# Designing a nanobody against a DUF4258 protein

The target is a DUF4258 domain-containing protein from Chroococcales.

Target sequence: MKEVRFSEHSRIKLNLLSARGIFITPEFILETVQFPDKIEISEDNKRIAQKKFNDNLVIRVVYREFSAFFLIITLYPGRISRYEQDTL

Starting nanobody, numbered sequentially along the chain: QVQLVESGGGSVQPGGSLRLSCVVSGYTLSLLDMGWFRQVPGKGLEWVSGIITDVSITYYADSVKGRFTISQDNAKNTVYLQMNSLKPEDTAMYYCAAGVLSGIYPRDYDYWGKGTQVTVSS

Here is the predicted structure of the unmutated complex.
Amino acid sequence: MKEVRFSEHSRIKLNLLSARGIFITPEFILETVQFPDKIEISEDNKRIAQKKFNDNLVIRVVYREFSAFFLIITLYPGRISRYEQDTL
Amino acid sequence: QVQLVESGGGSVQPGGSLRLSCVVSGYTLSLLDMGWFRQVPGKGLEWVSGIITDVSITYYADSVKGRFTISQDNAKNTVYLQMNSLKPEDTAMYYCAAGVLSGIYPRDYDYWGKGTQVTVSS
Repeated sequence: MKEVRFSEHSRIKLNLLSARGIFITPEFILETVQFPDKIEISEDNKRIAQKKFNDNLVIRVVYREFSAFFLIITLYPGRISRYEQDTL
Repeated sequence: QVQLVESGGGSVQPGGSLRLSCVVSGYTLSLLDMGWFRQVPGKGLEWVSGIITDVSITYYADSVKGRFTISQDNAKNTVYLQMNSLKPEDTAMYYCAAGVLSGIYPRDYDYWGKGTQVTVSS
């Protein structure tokens, strides 16, 4: 069972999102990485995991996987109308 | 405090090109999601393009796909909109906007520039 570690950039992003009223827990982020609704391969061995957050938003998590942990590089919310059309 | 300053507007003939710039101050560009909106007098704001700056993912309205390109230069804290193959219907005031949610609605953005005019006429 892998732990989640956060880059400094991702910690700053979480604080900005919280100031906007979007509160994303580490438990939700781990669930998103482990059981995504959708996963994409990005550049530099990064992956993007997507999961429905609420009725209006998905969360997209950019991470790298190591043997002992997931490193969260950044994350961002998205409107469901933009991103769920990409979900099969 | 975050400030956005657009520039690069002007008048061109149909088929011409313009490059808009949005200089961001008071915040690091890679922490903001950016968008371009446009407005014709008497009409609402229309979303044109967006970029999620920390991952460089870009989005376009169908009306501008293939003609407009959004890009960023983190060293200059600037976002660009390259507008090619301009049409009279692209005539509008163009605004850059910033926030933490890259959506298509004006309410998704927290900071706004004052705009730059683009006029496409023969």

Every structure and binding outcome here comes from prediction, and none has been measured.

## Trial 1: V100S+S102R

V100S+S102R is predicted to bind far worse than the starting design, which remains the incumbent. In the binder's CDR3, V100 rests against target helix residues L16, L17 and R20, while S102 hydrogen-bonds to target R82. The variant has no reliable placement, so lost nonpolar surface and added positive charge are only possible causes.

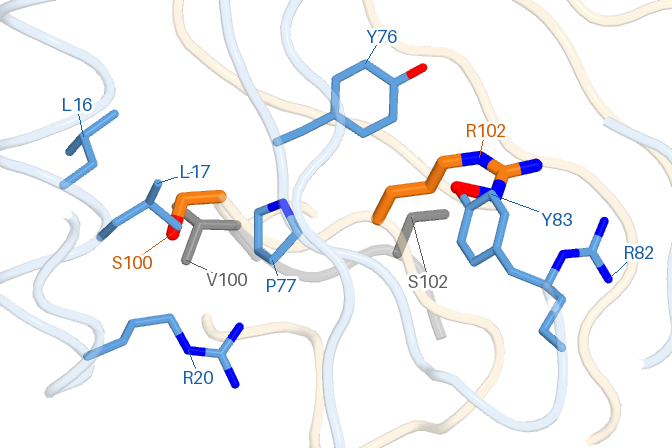
V100S+S102R near target L16, L17, R20 and R82, with old side chains gray, new ones orange and target residues blue. Only one of the repeated predictions is pictured each time, with dashes for its possible hydrogen bonds; the text counts only contacts that most of the models share.

## Trial 2: Y27F+L31D+Y105S

With Y27F+L31D+Y105S, predicted binding is sharply reduced. In CDR1, Y27 meets target L16 and L31 meets target H9 and I12; in CDR3, Y105 grazes target R79. A charge replacing leucine beside a nonpolar helix surface is a plausible liability, but no dependable complex emerges and the edits cannot be separated.

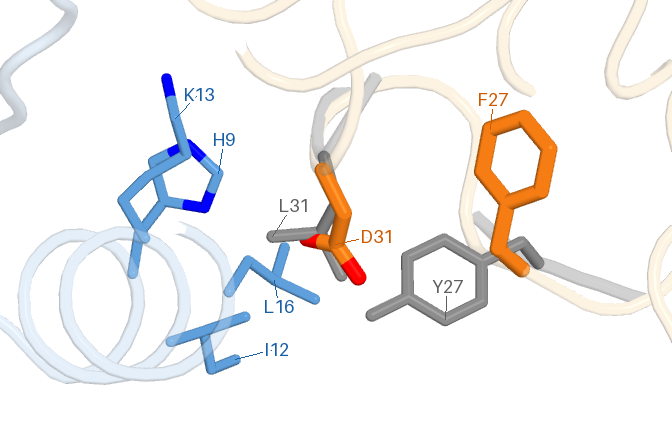
Y27F+L31D beside target H9, I12, K13 and L16.

## Trial 3: L32Y+I57F+V100D

L32Y+I57F+V100D is computed to be strongly unfavorable. Binder L32 has no lasting target contact, and I57 only brushes target I48 and Y76. Both become bulkier, while D100 brings a carboxylate to a position facing target L16 and L17. Either crowding or charge could matter, but the variant's position is too uncertain to tell.

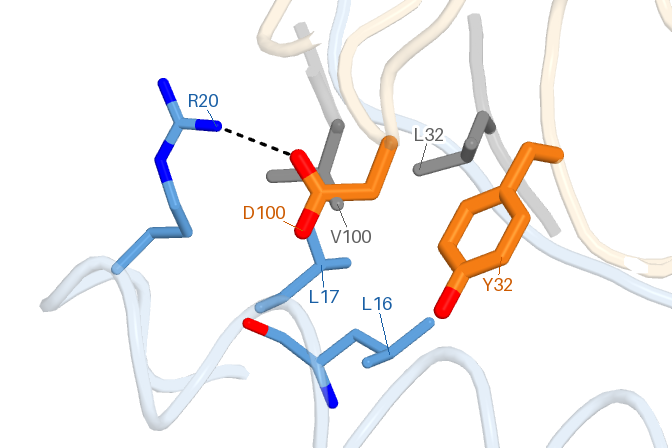
L32Y+V100D with target L16, L17 and R20.

## Trial 4: S30D+V100Y

S30D+V100Y is predicted to bind better and becomes the incumbent. In CDR1, D30 settles against target H9, which serine scarcely reaches. Binder Y100 keeps target L16 and R20 but gives up L17. An aromatic ring can suit both leucine and arginine, although the gain may come from either edit.

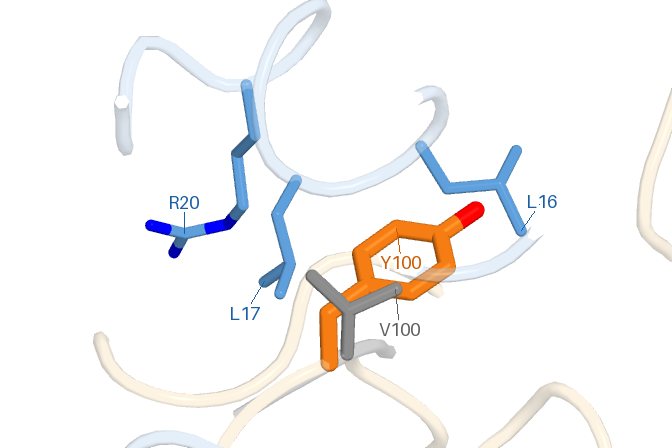
V100Y beside target L16, L17 and R20.

## Trial 5: G50A

G50A is computed to be favorable and is carried forward. Glycine at this CDR2 position has no steady partner, and alanine just reaches target R82. In CDR3, G103 gains a backbone hydrogen bond to that arginine and I104 meets target S81, suggesting that the methyl group helps indirectly, by seating the neighboring loop.

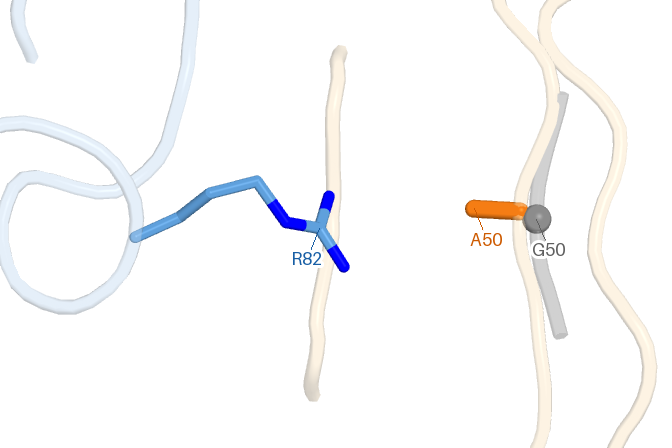
G50A near target R82.

## Trial 6: D30S+D33E+I52E

With D30S+D33E+I52E, predicted binding is reduced, and the incumbent stays. Binder E33 gains a salt bridge to target K13. Where I52 simply leans on target Y76, E52 pairs with target R60 and hydrogen-bonds to Y76 and Y83. However, binder S30 loosens its hold on target H9, and binder Y59 loses target Y83. Such losses may outweigh the new bonds.

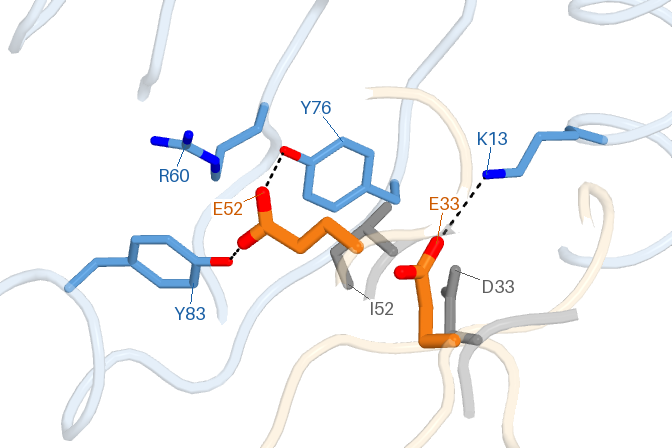
D33E+I52E with target K13, R60, Y76 and Y83.

## Trial 7: I57K+Y59N

I57K+Y59N is predicted to bind much worse. In CDR2, Y59 lies against target R82 and Y83 and hydrogen-bonds to the latter, whereas N59 holds neither. Binder K57 remains peripheral, and binder S102 loses hydrogen bonds to target R79 and R82. Losing the ring, adding a charge, or both may unsettle CDR3 as well.

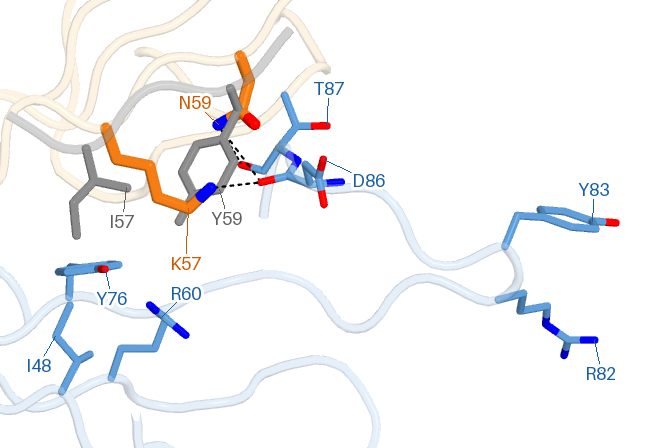
I57K+Y59N with target R60, Y76, R82 and Y83.

## Trial 8: D54Y

D54Y is computed to be highly unfavorable. In CDR2, D54 hydrogen-bonds to target H9 and T74 and forms a salt bridge with K13. Tyrosine touches target H9, I73 and T74 but makes none of those bonds. In this background, its larger surface apparently fails to repay the loss, even though binder D33 takes over the lysine.

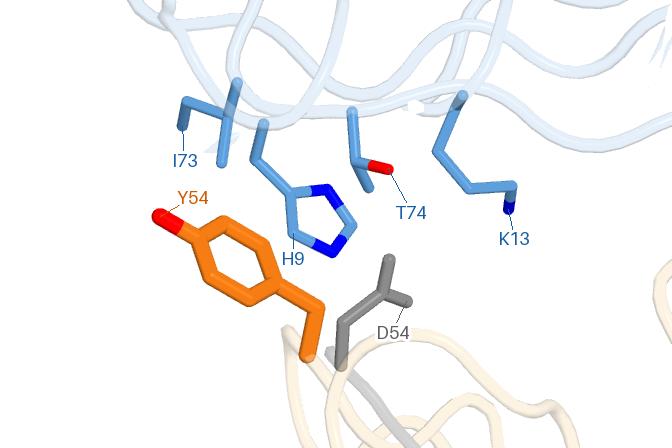
D54Y beside target H9, K13, I73 and T74.

## Trial 9: D33Y+V55F

For D33Y+V55F, predicted binding is greatly reduced. Binder D33 skims target Y76, and binder V55 sits on V62 in a target strand. The rings may be too large here, or the acid may be missed; without a credible complex, contacts cannot decide.

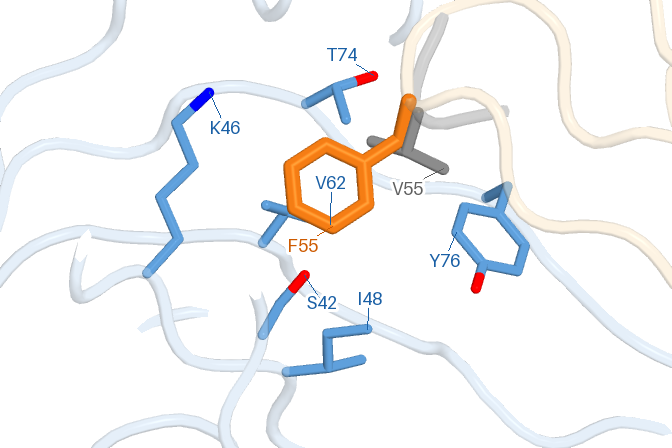
V55F with target I48, V62, T74 and Y76.

## Trial 10: D33S+D108T

D33S+D108T is predicted to bind far worse. In CDR3, T108 still touches target R79 but cannot keep aspartate's salt bridge, and binder S33 has no steady partner. The nanobody shifts, separating its Y59 from target R82. The two acids may help orient it on this basic surface.

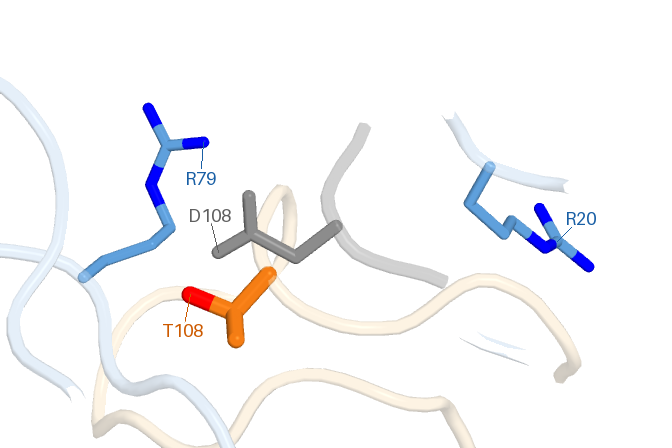
D108T with target R20 and R79.

## Trial 11: D54K+Y59W

D54K+Y59W is computed to be strongly unfavorable. Binder K54 lies against target H9, I73 and T74 but forfeits aspartate's hydrogen bonds and its pairing with target K13. Binder W59 meets target Y76 in place of R82 and Y83. Both the charge reversal and the relocated ring could contribute.

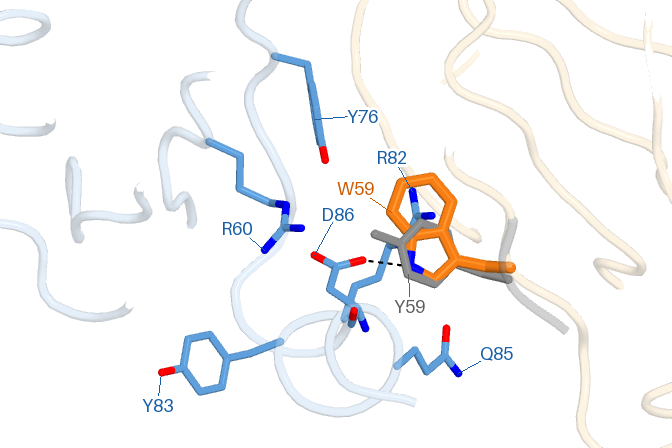
Y59W with target Y76, R82 and Y83.

## Trial 12: S102R

With S102R alone, predicted binding is sharply reduced. Binder S102 hydrogen-bonds to target R82 and Y83, while its backbone pairs with those of target P77 and R79. Arginine keeps the backbone pairing and reaches target E84 for a salt bridge, but loses the other hydrogen bonds and approaches the target's positive R60. The site appears to suit a small polar side chain.

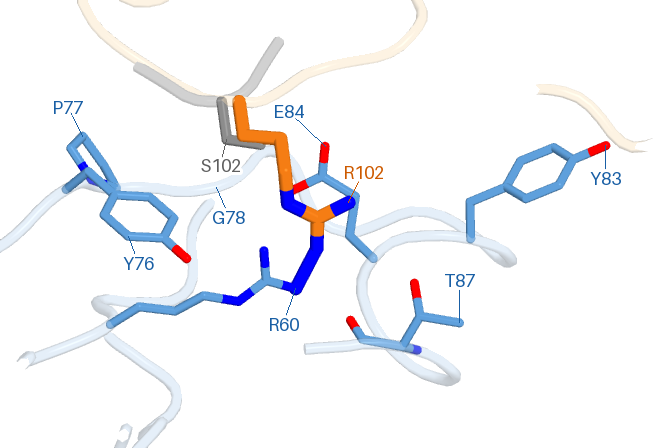
S102R among target R60, Y76, P77, Y83 and E84.

## Trial 13: D33A

D33A is predicted to bind much worse. Binder D33 only grazes target Y76, and alanine has no lasting contact, so the local change explains little. Elsewhere, binder D30 loses target H9 and binder Y59 loses target R82. The acid may matter through longer-range attraction or loop positioning.

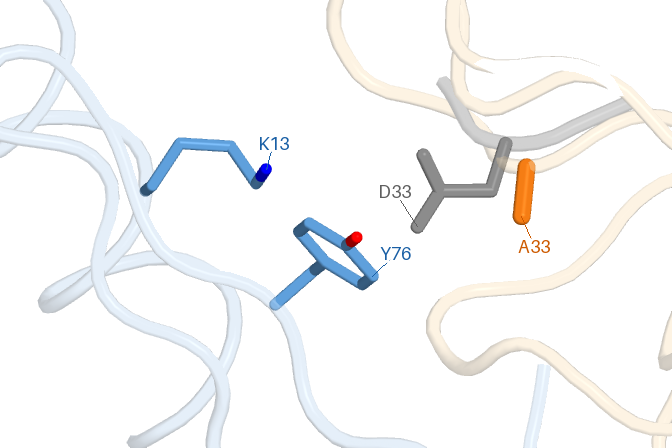
D33A near target K13 and Y76.

## Trial 14: D33E+I52E+D54Y

With D33E+I52E+D54Y, predicted binding is improved, and all three edits enter the incumbent. Binder E33 supplies the salt bridge to target K13 that position 54 gives up. Binder E52 adds an ion pair with target R60 and hydrogen bonds to Y76 and Y83, which isoleucine cannot make. Binder Y54 spreads across target H9, K46, I73 and T74, and binder D30 now hydrogen-bonds to H9.

Each edit also appears in a losing variant, in trial 6 or 8. A reasonable inference is that the glutamates satisfy the target's charges and free position 54 for packing, though retaining D30 may also matter.

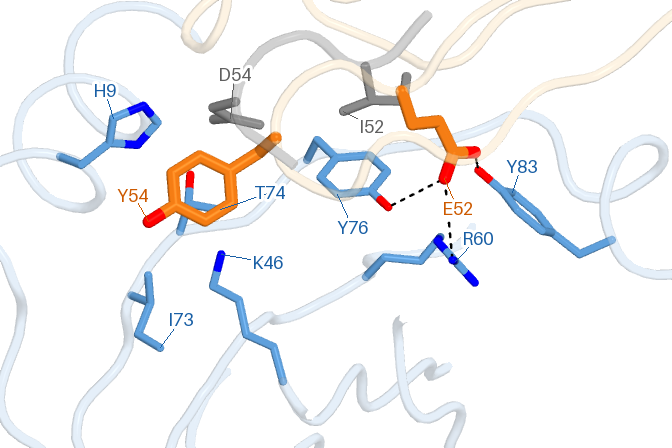
I52E+D54Y with target H9, K46, R60, T74, Y76 and Y83.

## Trial 15: E33D+E52I+Y100V

E33D+E52I+Y100V is computed to be highly unfavorable. Binder D33 still pairs with target K13, but I52 loses the bonds to target R60, Y76 and Y83. Binder V100 retains target L16 without R20, and the nanobody moves. As in trial 8, pairing with the lysine seems insufficient by itself to support binder Y54.

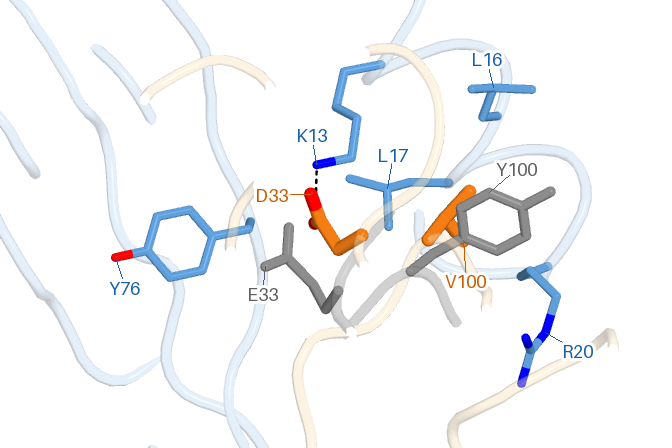
E33D+Y100V with target K13, L16, R20 and Y76.

## Trial 16: S102Y+D108Q

S102Y+D108Q is predicted to bind far worse. It replaces the binder's closely engaged serine beside target Y76 with a ring and removes the charge paired with target R79. No trustworthy complex results, but crowding and lost attraction would both agree with earlier edits at these positions.

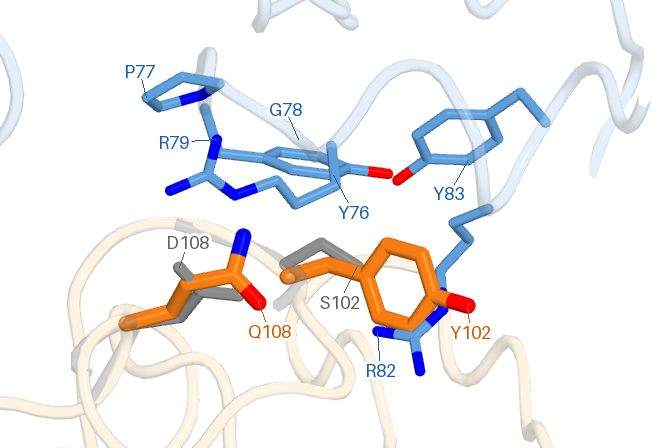
S102Y+D108Q, overlaid on the incumbent's pose, with target Y76, R79, R82 and Y83.

## Trial 17: D108E

With D108E, predicted binding is greatly reduced. Glutamate keeps the salt bridge to target R79 but no longer nestles against it, and binder I104 loses target R79, S81 and R82. Since the charge is unchanged, the extra methylene probably disturbs the fit of CDR3.

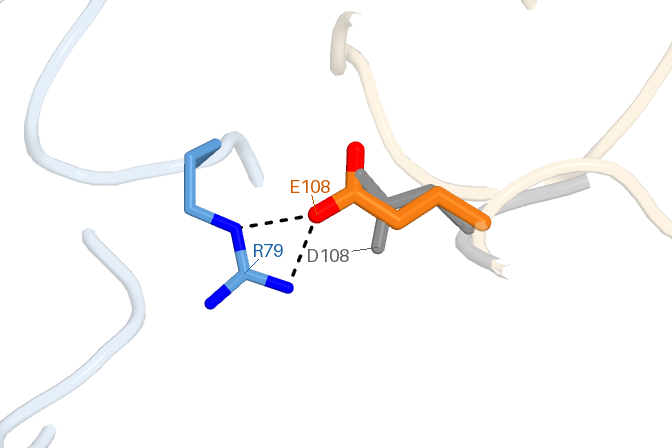
D108E beside target R79.

## The final design

The best design is that of trial 14. It carries S30D+D33E+G50A+I52E+D54Y+V100Y and is predicted to bind far better than the start, with a confidently modelled interface.

Final sequence: QVQLVESGGGSVQPGGSLRLSCVVSGYTLDLLEMGWFRQVPGKGLEWVSAIETYVSITYYADSVKGRFTISQDNAKNTVYLQMNSLKPEDTAMYYCAAGYLSGIYPRDYDYWGKGTQVTVSS

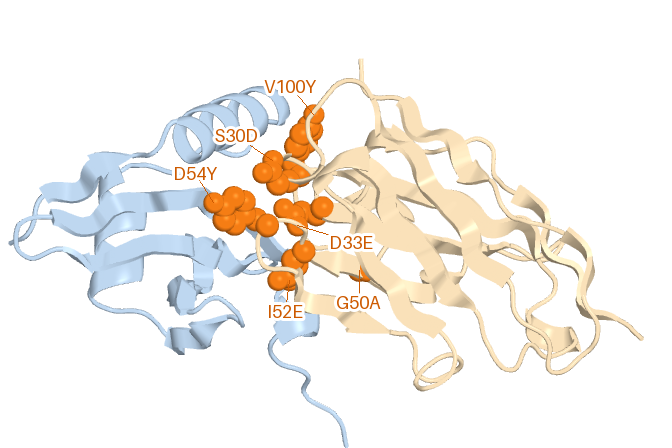
The final complex, with the target pale blue, the binder pale orange and side chains that differ from the start as orange spheres.

## What this target wants from a binder

The predictions favor acids of the appropriate reach opposite the target's basic residues: binder E33, E52, D108 and D110 pair with target K13, R60, R79 and R20, respectively. Along the target helix, they favor nonpolar or aromatic surface from binder Y27, L31 and Y100, with D30 hydrogen-bonding to target H9. Binder Y54 is favored only in combination with E33 and E52.

Against the target stretch from Y76 to Y83, the favored binder has a small hydrogen-bonding S102, packing from I104 and Y59, and alanine over glycine at position 50.

The predictions argue against bulk or positive charge at binder position 102, removing the acid at 33 and lengthening D108. Less certainly, because the edits come in groups, they disfavor neutralizing D108, replacing Y59, and putting small polar or acidic side chains in place of L31 or Y100.